A nanobody against a DUF835 domain-containing protein

A tyrosine stands out from one helix of the DUF835 domain-containing protein of Methanomassiliicoccales, offering a binder an aromatic face amid charged side chains and neighboring loops. A nanobody directed at this site was mutated in steps, each applied to the best version so far, the working design. All structures and effects described here were computed from predicted interfaces, not measured.

Target sequence: MPGLTKIETRNEVSLEIGFGNGVPLIDRGRVYLVREKRMDKTIRLLQDFDYSGAATMCVSRTHPDLLRERLPGSEIEAIWLSERSGDNNISPDQLHKILHRIDHFLMRNKNSVVMLDGIEYLTLFNEFQKVQMFVEEVNDMIMTSGSILLMPVDPDALDTRSIARLSRYTEVI

Starting nanobody: DVQLVESGGGLVQPGGSLRLSCAASESTVGDYAMAWYRQGPGEQRELVAVILFTGGIAYADSVKGRFTISRDNAKNMVYLLMSNLRPEDTAVYYCNRNKKGPWGQGTQVTVSS

The two are predicted to dock like this:
Amino acid sequence: MPGLTKIETRNEVSLEIGFGNGVPLIDRGRVYLVREKRMDKTIRLLQDFDYSGAATMCVSRTHPDLLRERLPGSEIEAIWLSERSGDNNISPDQLHKILHRIDHFLMRNKNSVVMLDGIEYLTLFNEFQKVQMFVEEVNDMIMTSGSILLMPVDPDALDTRSIARLSRYTEVI
Amino acid sequence: DVQLVESGGGLVQPGGSLRLSCAASESTVGDYAMAWYRQGPGEQRELVAVILFTGGIAYADSVKGRFTISRDNAKNMVYLLMSNLRPEDTAVYYCNRNKKGPWGQGTQVTVSS
């Protein structure tokens, strides 16, 4: 066994995310609504999944350079929700383009992780029912790809009825 | 920035045990994945053990069953208990929070008869 540590192949670590410190078991094929004011818990979960080798996509109001600084050593595909032009920028009123990019990523990467930050930002540009239908479509894609969706949401940024509607098909953590 | 200081290394005979410690300058060891890496002479740095934010634990195959990672959030410490040590475990051991540097000085473990 020790002889393999002398070849140029790196040691590999295979991880499954489980229970710990009050964070529930996270299963594949599920959408999680992460209640937090900033992306601290979500970033920590993404770091955990990166140890398992999962491909990661981030759709966020946070600029991709800042996200990559918070996820050092991780290769992420980042979409910036912004009205500024750019190849990986998508205006928050173009839900169909966001959906297409997520679908494309999930088709290429089974058992992956997607972070969708900024649901409340999307509701500023779209009627809530359209945002709800968008999340339902992403949920379908998550279920079929065996992937995980993390949605950091500030519970004070959406009214109680909106949170309840999103919670119908998400796991709240 | 958090500072991580490794200690507890030394010279030990094959079959012996050591406990490495990693002291963090801030109360954050329970909030992030914490990992031990090692680098042997002329080798690249390799992951040895990790304790995840979620509490999951994983080990490199070469140390599984012999090493135990743990943490103490109250003391802001991460530990690596190394048992049944072998000469190939000889390395500088580093504690790290984010999979990347900056790396500390590490703590030397030498296993020789």
């Amino acid at each position: 066994m020790p002889g393999l540590t002398k070849i140029e192949t790196r040691n590999e670590v295979s991880l499954e995310i489980g229970f710990g410190n009050g964070v529930p078991l996270i299963d594949r094929g599920r959408v999680y609504l992460v209640r937090e004011k900033r992306m601290d818990k979500t970033i920590r979960l993404l770091q955990d999944f990166d140890y398992s080798g999962a491909a990661t996509m981030c759709v966020s109001r946070t600029h991709p350079d800042l996200l990559r600084e918070r996820l050092p050593g991780s290769e992420i595909e980042a979409i910036w929700l912004s009205e500024r032009s750019g190849d990986n920028n998508i205006s928050p009123d173009q839900l169909h383009k966001i959906l297409h990019r997520i679908d494309h990523f999930l088709m290429r990467n089974k058992n992956s992780v997607v972070m969708l930050d900024g649901i409340e930002y999307l509701t500023l540009f779209n009627e809530f029912q359209k945002v709800q239908m968008f999340v339902e479509e992403v949920n379908d894609m998550i279920m079929t790809s065996g992937s995980i969706l993390l949605m950091p949401v500030d519970p004070d940024a959406l009214d109680t009825r909106s949170i309840a509607r999103l919670s119908r098909y998400t796991e709240v953590i | 920035d958090v500072q991580l200081v490794e200690s507890g290394g030394g010279l030990v005979q094959p079959g012996g045990s050591l406990r490495l410690s990693c002291a963090a300058s801030e109360s954050t060891v329970g909030d992030y994945a914490m990992a031990w890496y090692r680098q042997g002479p002329g080798e690249q740095r390799e992951l040895v053990a990790v304790i995840l934010f979620t509490g999951g634990i994983a080990y490199a195959d070469s140390v599984k069953g012999r090493f135990t990672i743990s943490r103490d959030n109250a003391k802001n410490m991460v530990y690596l208990l190394m048992s049944n040590l072998r000469p190939e475990d000889t390395a500088v051991y580093y504690c790290n929070r984010n999979k990347k540097g900056p790396w500390g000085q590490g703590t030397q473990v030498t296993v020789s008869s």

Residues were numbered sequentially along each chain, not by an antibody scheme. Initially, binder Ala33, Leu47, Val50, Leu52 and Lys99 surrounded that tyrosine, target Tyr51, while binder Asp31 paired with target Arg44.

Applied to the starting design, K99Y disfavored predicted binding. In CDR3, Lys99 had formed a salt bridge with target Asp50 and rested against Tyr51. The mutant could not be placed reliably, perhaps because tyrosine could not replace the charge pair.

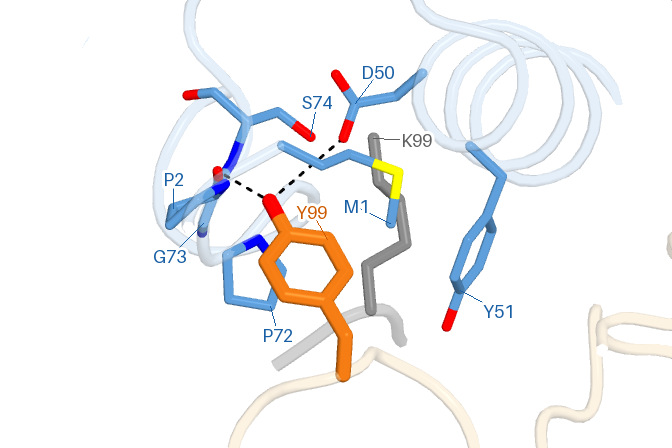
K99Y near target Asp50 and Tyr51, with the old side chain gray, the new one orange and target residues blue. These views use one predicted model apiece and draw its polar contacts as dashes; a bond that most other predictions lack is treated as absent in the text.

The predicted outcome for G56Y was a loss. Gly56, in CDR2, had made no lasting contact, and the mutant's position was uncertain, so contacts did not explain the result.

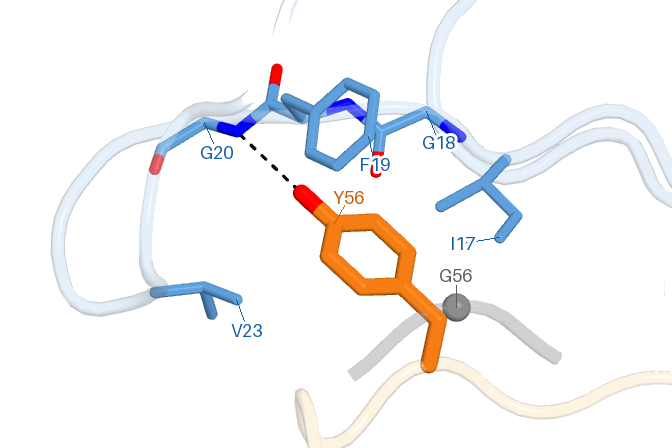
G56Y near target Ile17, Gly18 and Phe19.

Carrying G30F and G56N, the binder was impaired in modelled binding. Neither glycine had steadily engaged the target, and no dependable arrangement emerged. The loops may have needed glycine's backbone freedom, though neither mutation could be blamed alone.

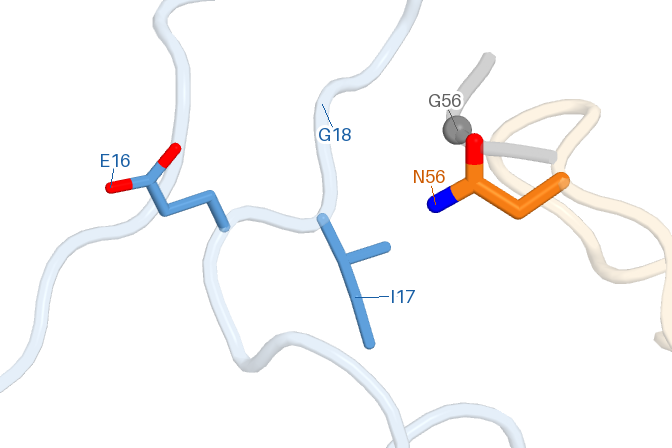
G56N near target Glu16, Ile17 and Gly18.

L52R was predicted to leave the nanobody a far poorer binder. Leu52, in CDR2, had nestled among target Leu15, Ile17, Asp48 and Tyr51. The mutant found no convincing fit, suggesting that this largely nonpolar niche did not suit a long, charged side chain.

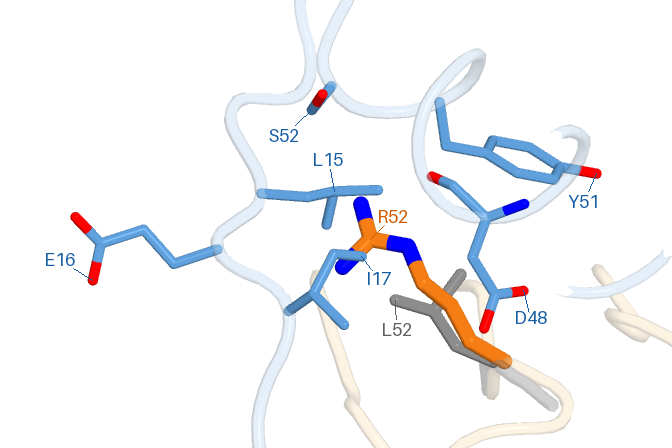
L52R laid onto the earlier design's pose, near target Leu15, Ile17, Asp48 and Tyr51.

Applied together, A58N and K100Y favored predicted binding and entered the working design. Binder position 58 moved from target Leu15 to Phe19, while Tyr100 kept the lysine's contact with target Gly73 and added Arg10. As the nanobody shifted, its Tyr37 gained a hydrogen bond to target Tyr51, though contacts with target Val13 and Gly20 lapsed. The credit could not be divided between the mutations.

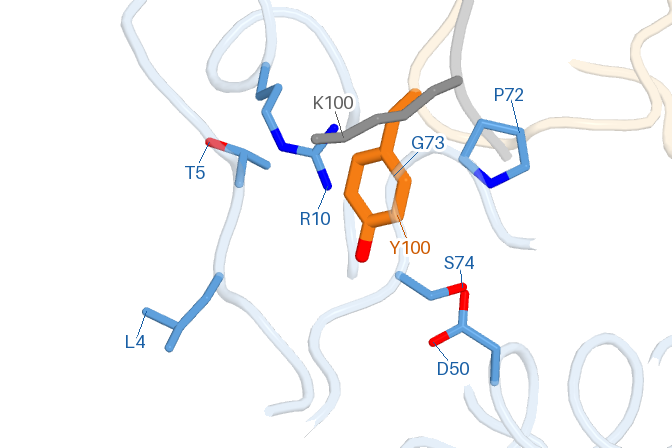
K100Y near target Arg10 and Gly73, with the old binder laid onto the new pose.

The computed outcome for A33P was a gain, and it was kept. In CDR1, Ala33 had touched target Tyr51; proline reached Gln47 as well, as did binder Tyr32 after the complex readjusted. The added nonpolar bulk probably covered the helix better.

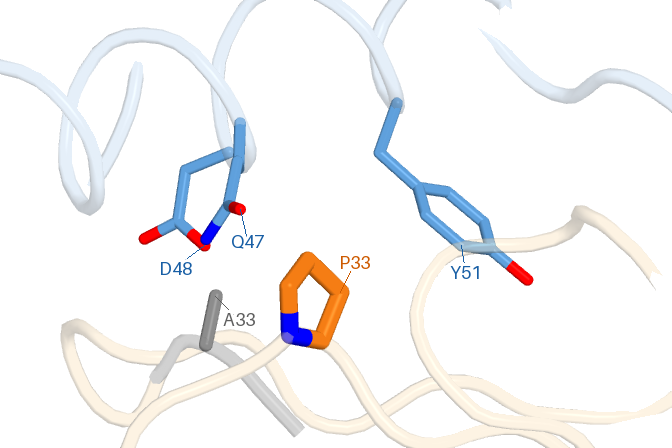
A33P beside target Gln47, Asp48 and Tyr51.

With I57V, the binder was impaired in predicted binding. Neither side chain at this CDR2 position held a steady contact. The nanobody moved, but the contacts offered no explanation.

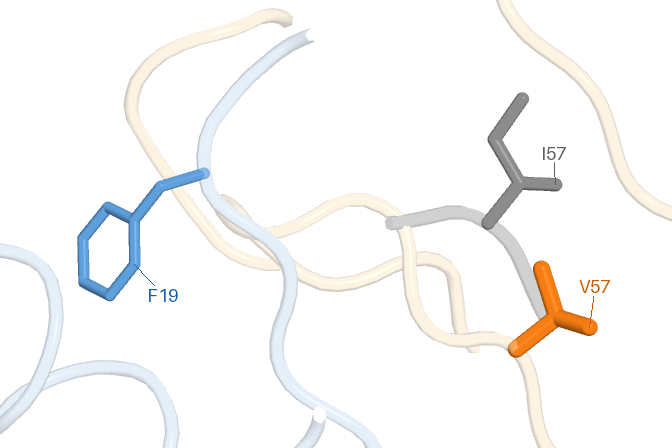
I57V with target Phe19.

Against the working design, L52T was predicted to give a much poorer binder. Binder Leu52 by then lay against target Asp48, and the threonine variant had no well-defined placement. Taken with the arginine result, this suggested a need for leucine's hydrophobic shape.

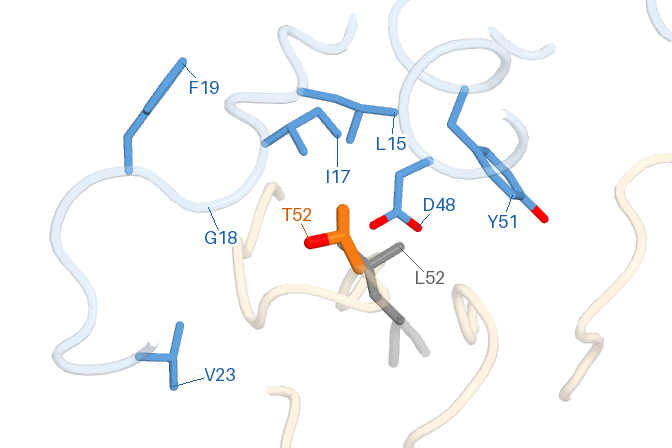
L52T near target Ile17, Asp48 and Tyr51.

In the next step, D31N disfavored modelled binding. Binder Asp31 had formed a salt bridge with target Arg44; asparagine stayed against that arginine but made hydrogen bonds instead. With the surrounding sequence unchanged, these apparently did not repay the lost charge pair.

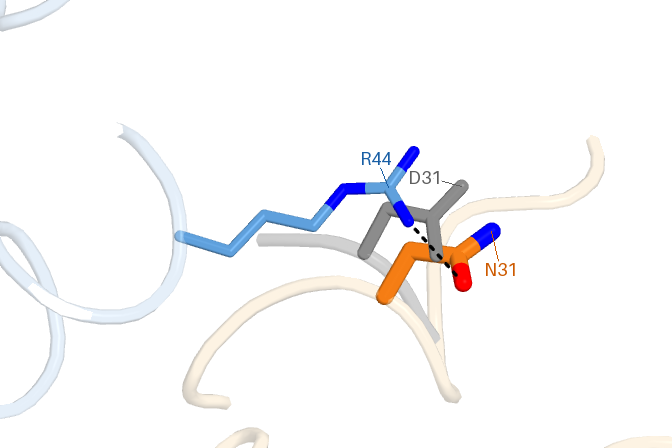
D31N beside target Arg44.

The predicted outcome for P33A, F53S and Y100F together was a large loss. Binder Pro33 had covered target Gln47 and Tyr51, binder Phe53 had leaned on target Arg44, Leu45 and Asp48, and binder Tyr100 had hydrogen-bonded to target Asp50. The mutations removed packing surface and a hydroxyl at once, leaving an uncertain complex and no single culprit.

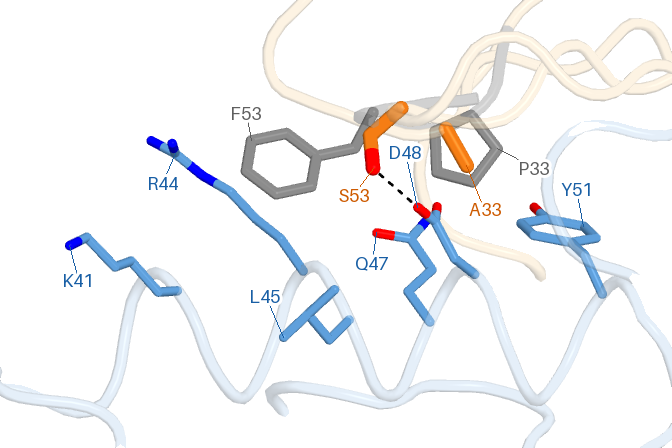
F53S and P33A near target Arg44, Leu45, Gln47 and Tyr51.

Carrying N98D, the binder was severely impaired in computed binding. Asn98, in CDR3, had rested on target Gln47, whereas aspartate kept no steady contact in the shifted complex. A negative charge may have been unwelcome near a target helix bearing Asp48 and Asp50.

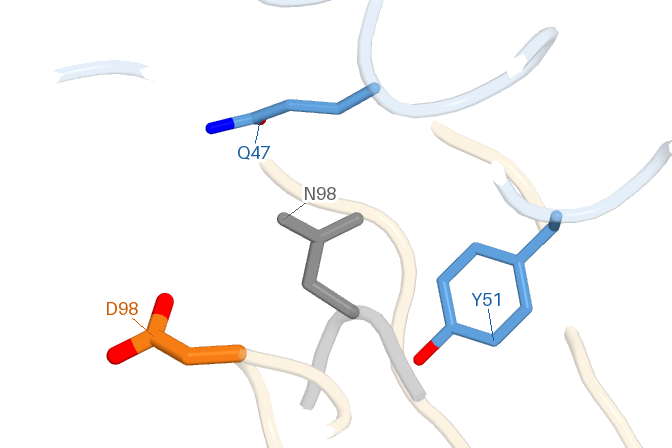
N98D near target Gln47 and Tyr51.

P33A with G101D was predicted to leave a far weaker binder. The first undid the favorable proline against target Gln47 and Tyr51; the second put a charge where binder Gly101 had made no stable contact. The model could not settle on a placement, and the aspartate's share remained unclear.

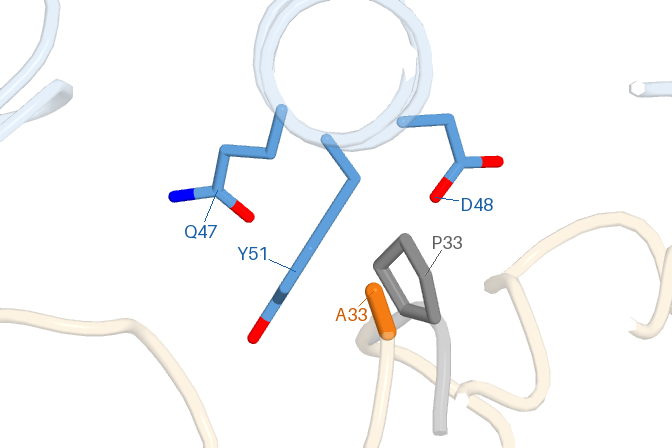
P33A beside target Gln47, Asp48 and Tyr51.

Applied to the working design, F53W and Y100K strongly disfavored predicted binding. Binder Trp53 still met target Arg44 and Leu45 and kept the backbone hydrogen bond to Asp48, but no longer packed against that aspartate. Binder Lys100 retained target Pro72 while losing Gly73 and the hydrogen bond to Asp50. Either change could have been costly.

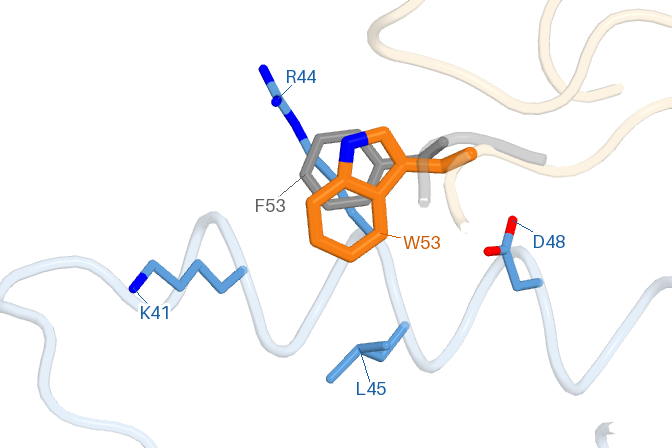
F53W near target Arg44, Leu45 and Asp48.

The modelled outcome for D31R, F53A and N98G was a gain, and all three were carried forward. Binder Arg31 gave up the salt bridge and only grazed target Arg44 and Gln47, while binder Gly98 left Gln47 and merely brushed target Tyr51. Binder Ala53 lost the ring's contact with target Leu45, but its backbone now bonded to Arg44 as well as Asp48. The backbone of binder Gly30 also bonded to target Arg44, and binder Tyr32 and Tyr37 reached target Pro72 and Thr9, respectively. Smaller side chains at 53 and 98 may have let the nanobody reseat, although no mutation was tested alone.

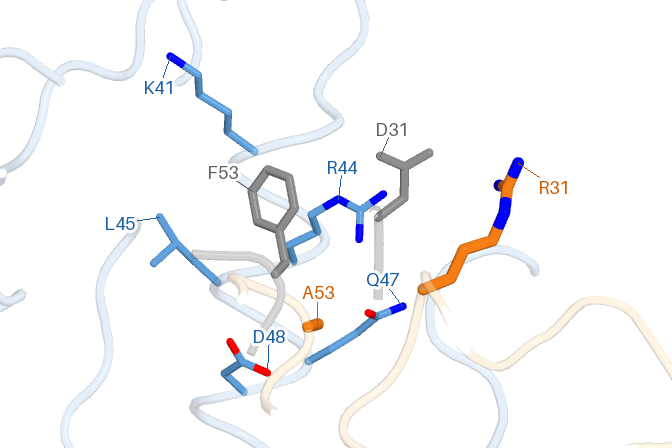
F53A and D31R near target Arg44, Gln47 and Asp48.

Carrying P33V, the binder was improved in predicted binding and became the working design. Valine touched target Gln47, Asp48 and Tyr51, just as proline had. The new contacts arose in the framework, where Glu43 formed a salt bridge with target Arg10, Glu46 lay against that arginine, and the Leu47 backbone bonded to target Asn11. The benefit may therefore have been indirect.

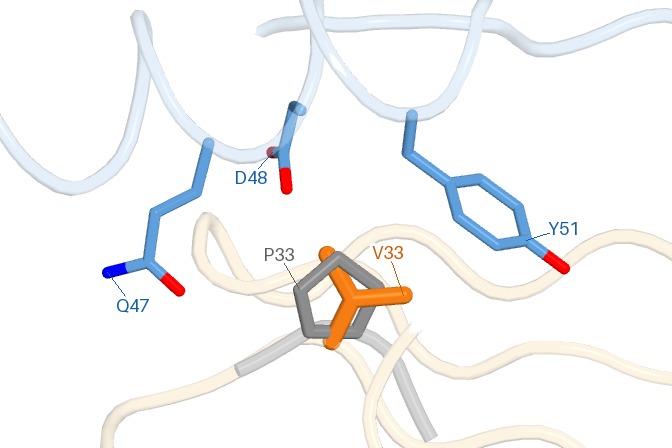
P33V beside target Gln47, Asp48 and Tyr51.

Against the working design, G56N, N58D and Y59D were predicted to give a poorer binder. Binder Asn56 took over Asn58's hydrogen bond to the target Glu16 backbone, binder Asp58 paired with target Arg10, and position 59 remained marginal. Meanwhile, framework Glu43 and Arg45 lost their bonds to Arg10, and binder Tyr37 left target Thr9. The new salt bridge may have competed with a better arrangement.

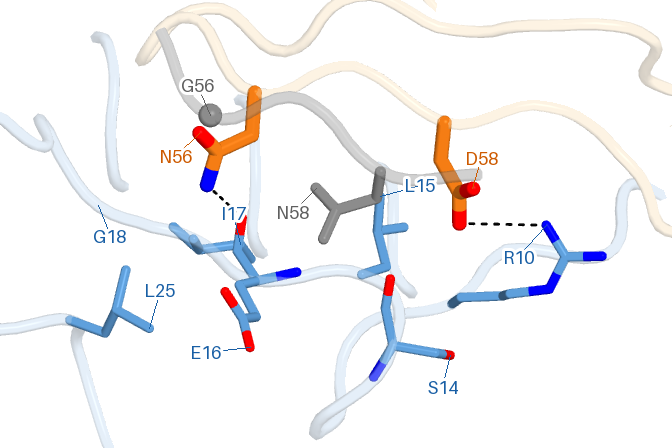
N58D and G56N near target Arg10, Leu15 and Glu16.

The best design overall carried D31R, A33V, F53A, A58N, N98G and K100Y. It was predicted to bind far better than the starting nanobody, through a confidently modelled interface.

Final nanobody: DVQLVESGGGLVQPGGSLRLSCAASESTVGRYVMAWYRQGPGEQRELVAVILATGGINYADSVKGRFTISRDNAKNMVYLLMSNLRPEDTAVYYCNRGKYGPWGQGTQVTVSS

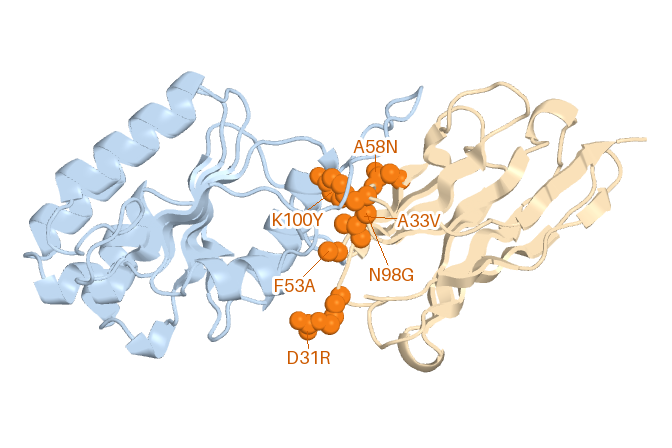
The final complex, with the target pale blue, the binder pale orange and side chains that differ from the start as orange spheres.

The predictions favored a binder that enclosed target Tyr51 and its helix with medium-sized nonpolar side chains, namely Val33, Leu47, Val50 and Leu52, assisted by Tyr37 and Lys99. Target Arg44 and Asp48 were served by hydrogen bonds from binder Gly30, Ala53 and Thr54, largely through the backbone. Along the target's N-terminal loop, the models favored acidic framework residues at 43 and 46 facing Arg10, an asparagine at binder 58 against Leu15 and Glu16, and a tyrosine at binder 100 against Leu4 and Lys6.

They disfavored charged or small polar replacements for binder Leu52, a tyrosine at 99, an aspartate at 98, a valine at 57, and every variant that replaced Gly56. Giving up binder Asp31 or Phe53 was favored only in the combination of D31R, F53A and N98G, and Arg31 ended close to the like charges of target Arg44 and Arg70, so the predictions supported that set as a whole rather than any one of its members.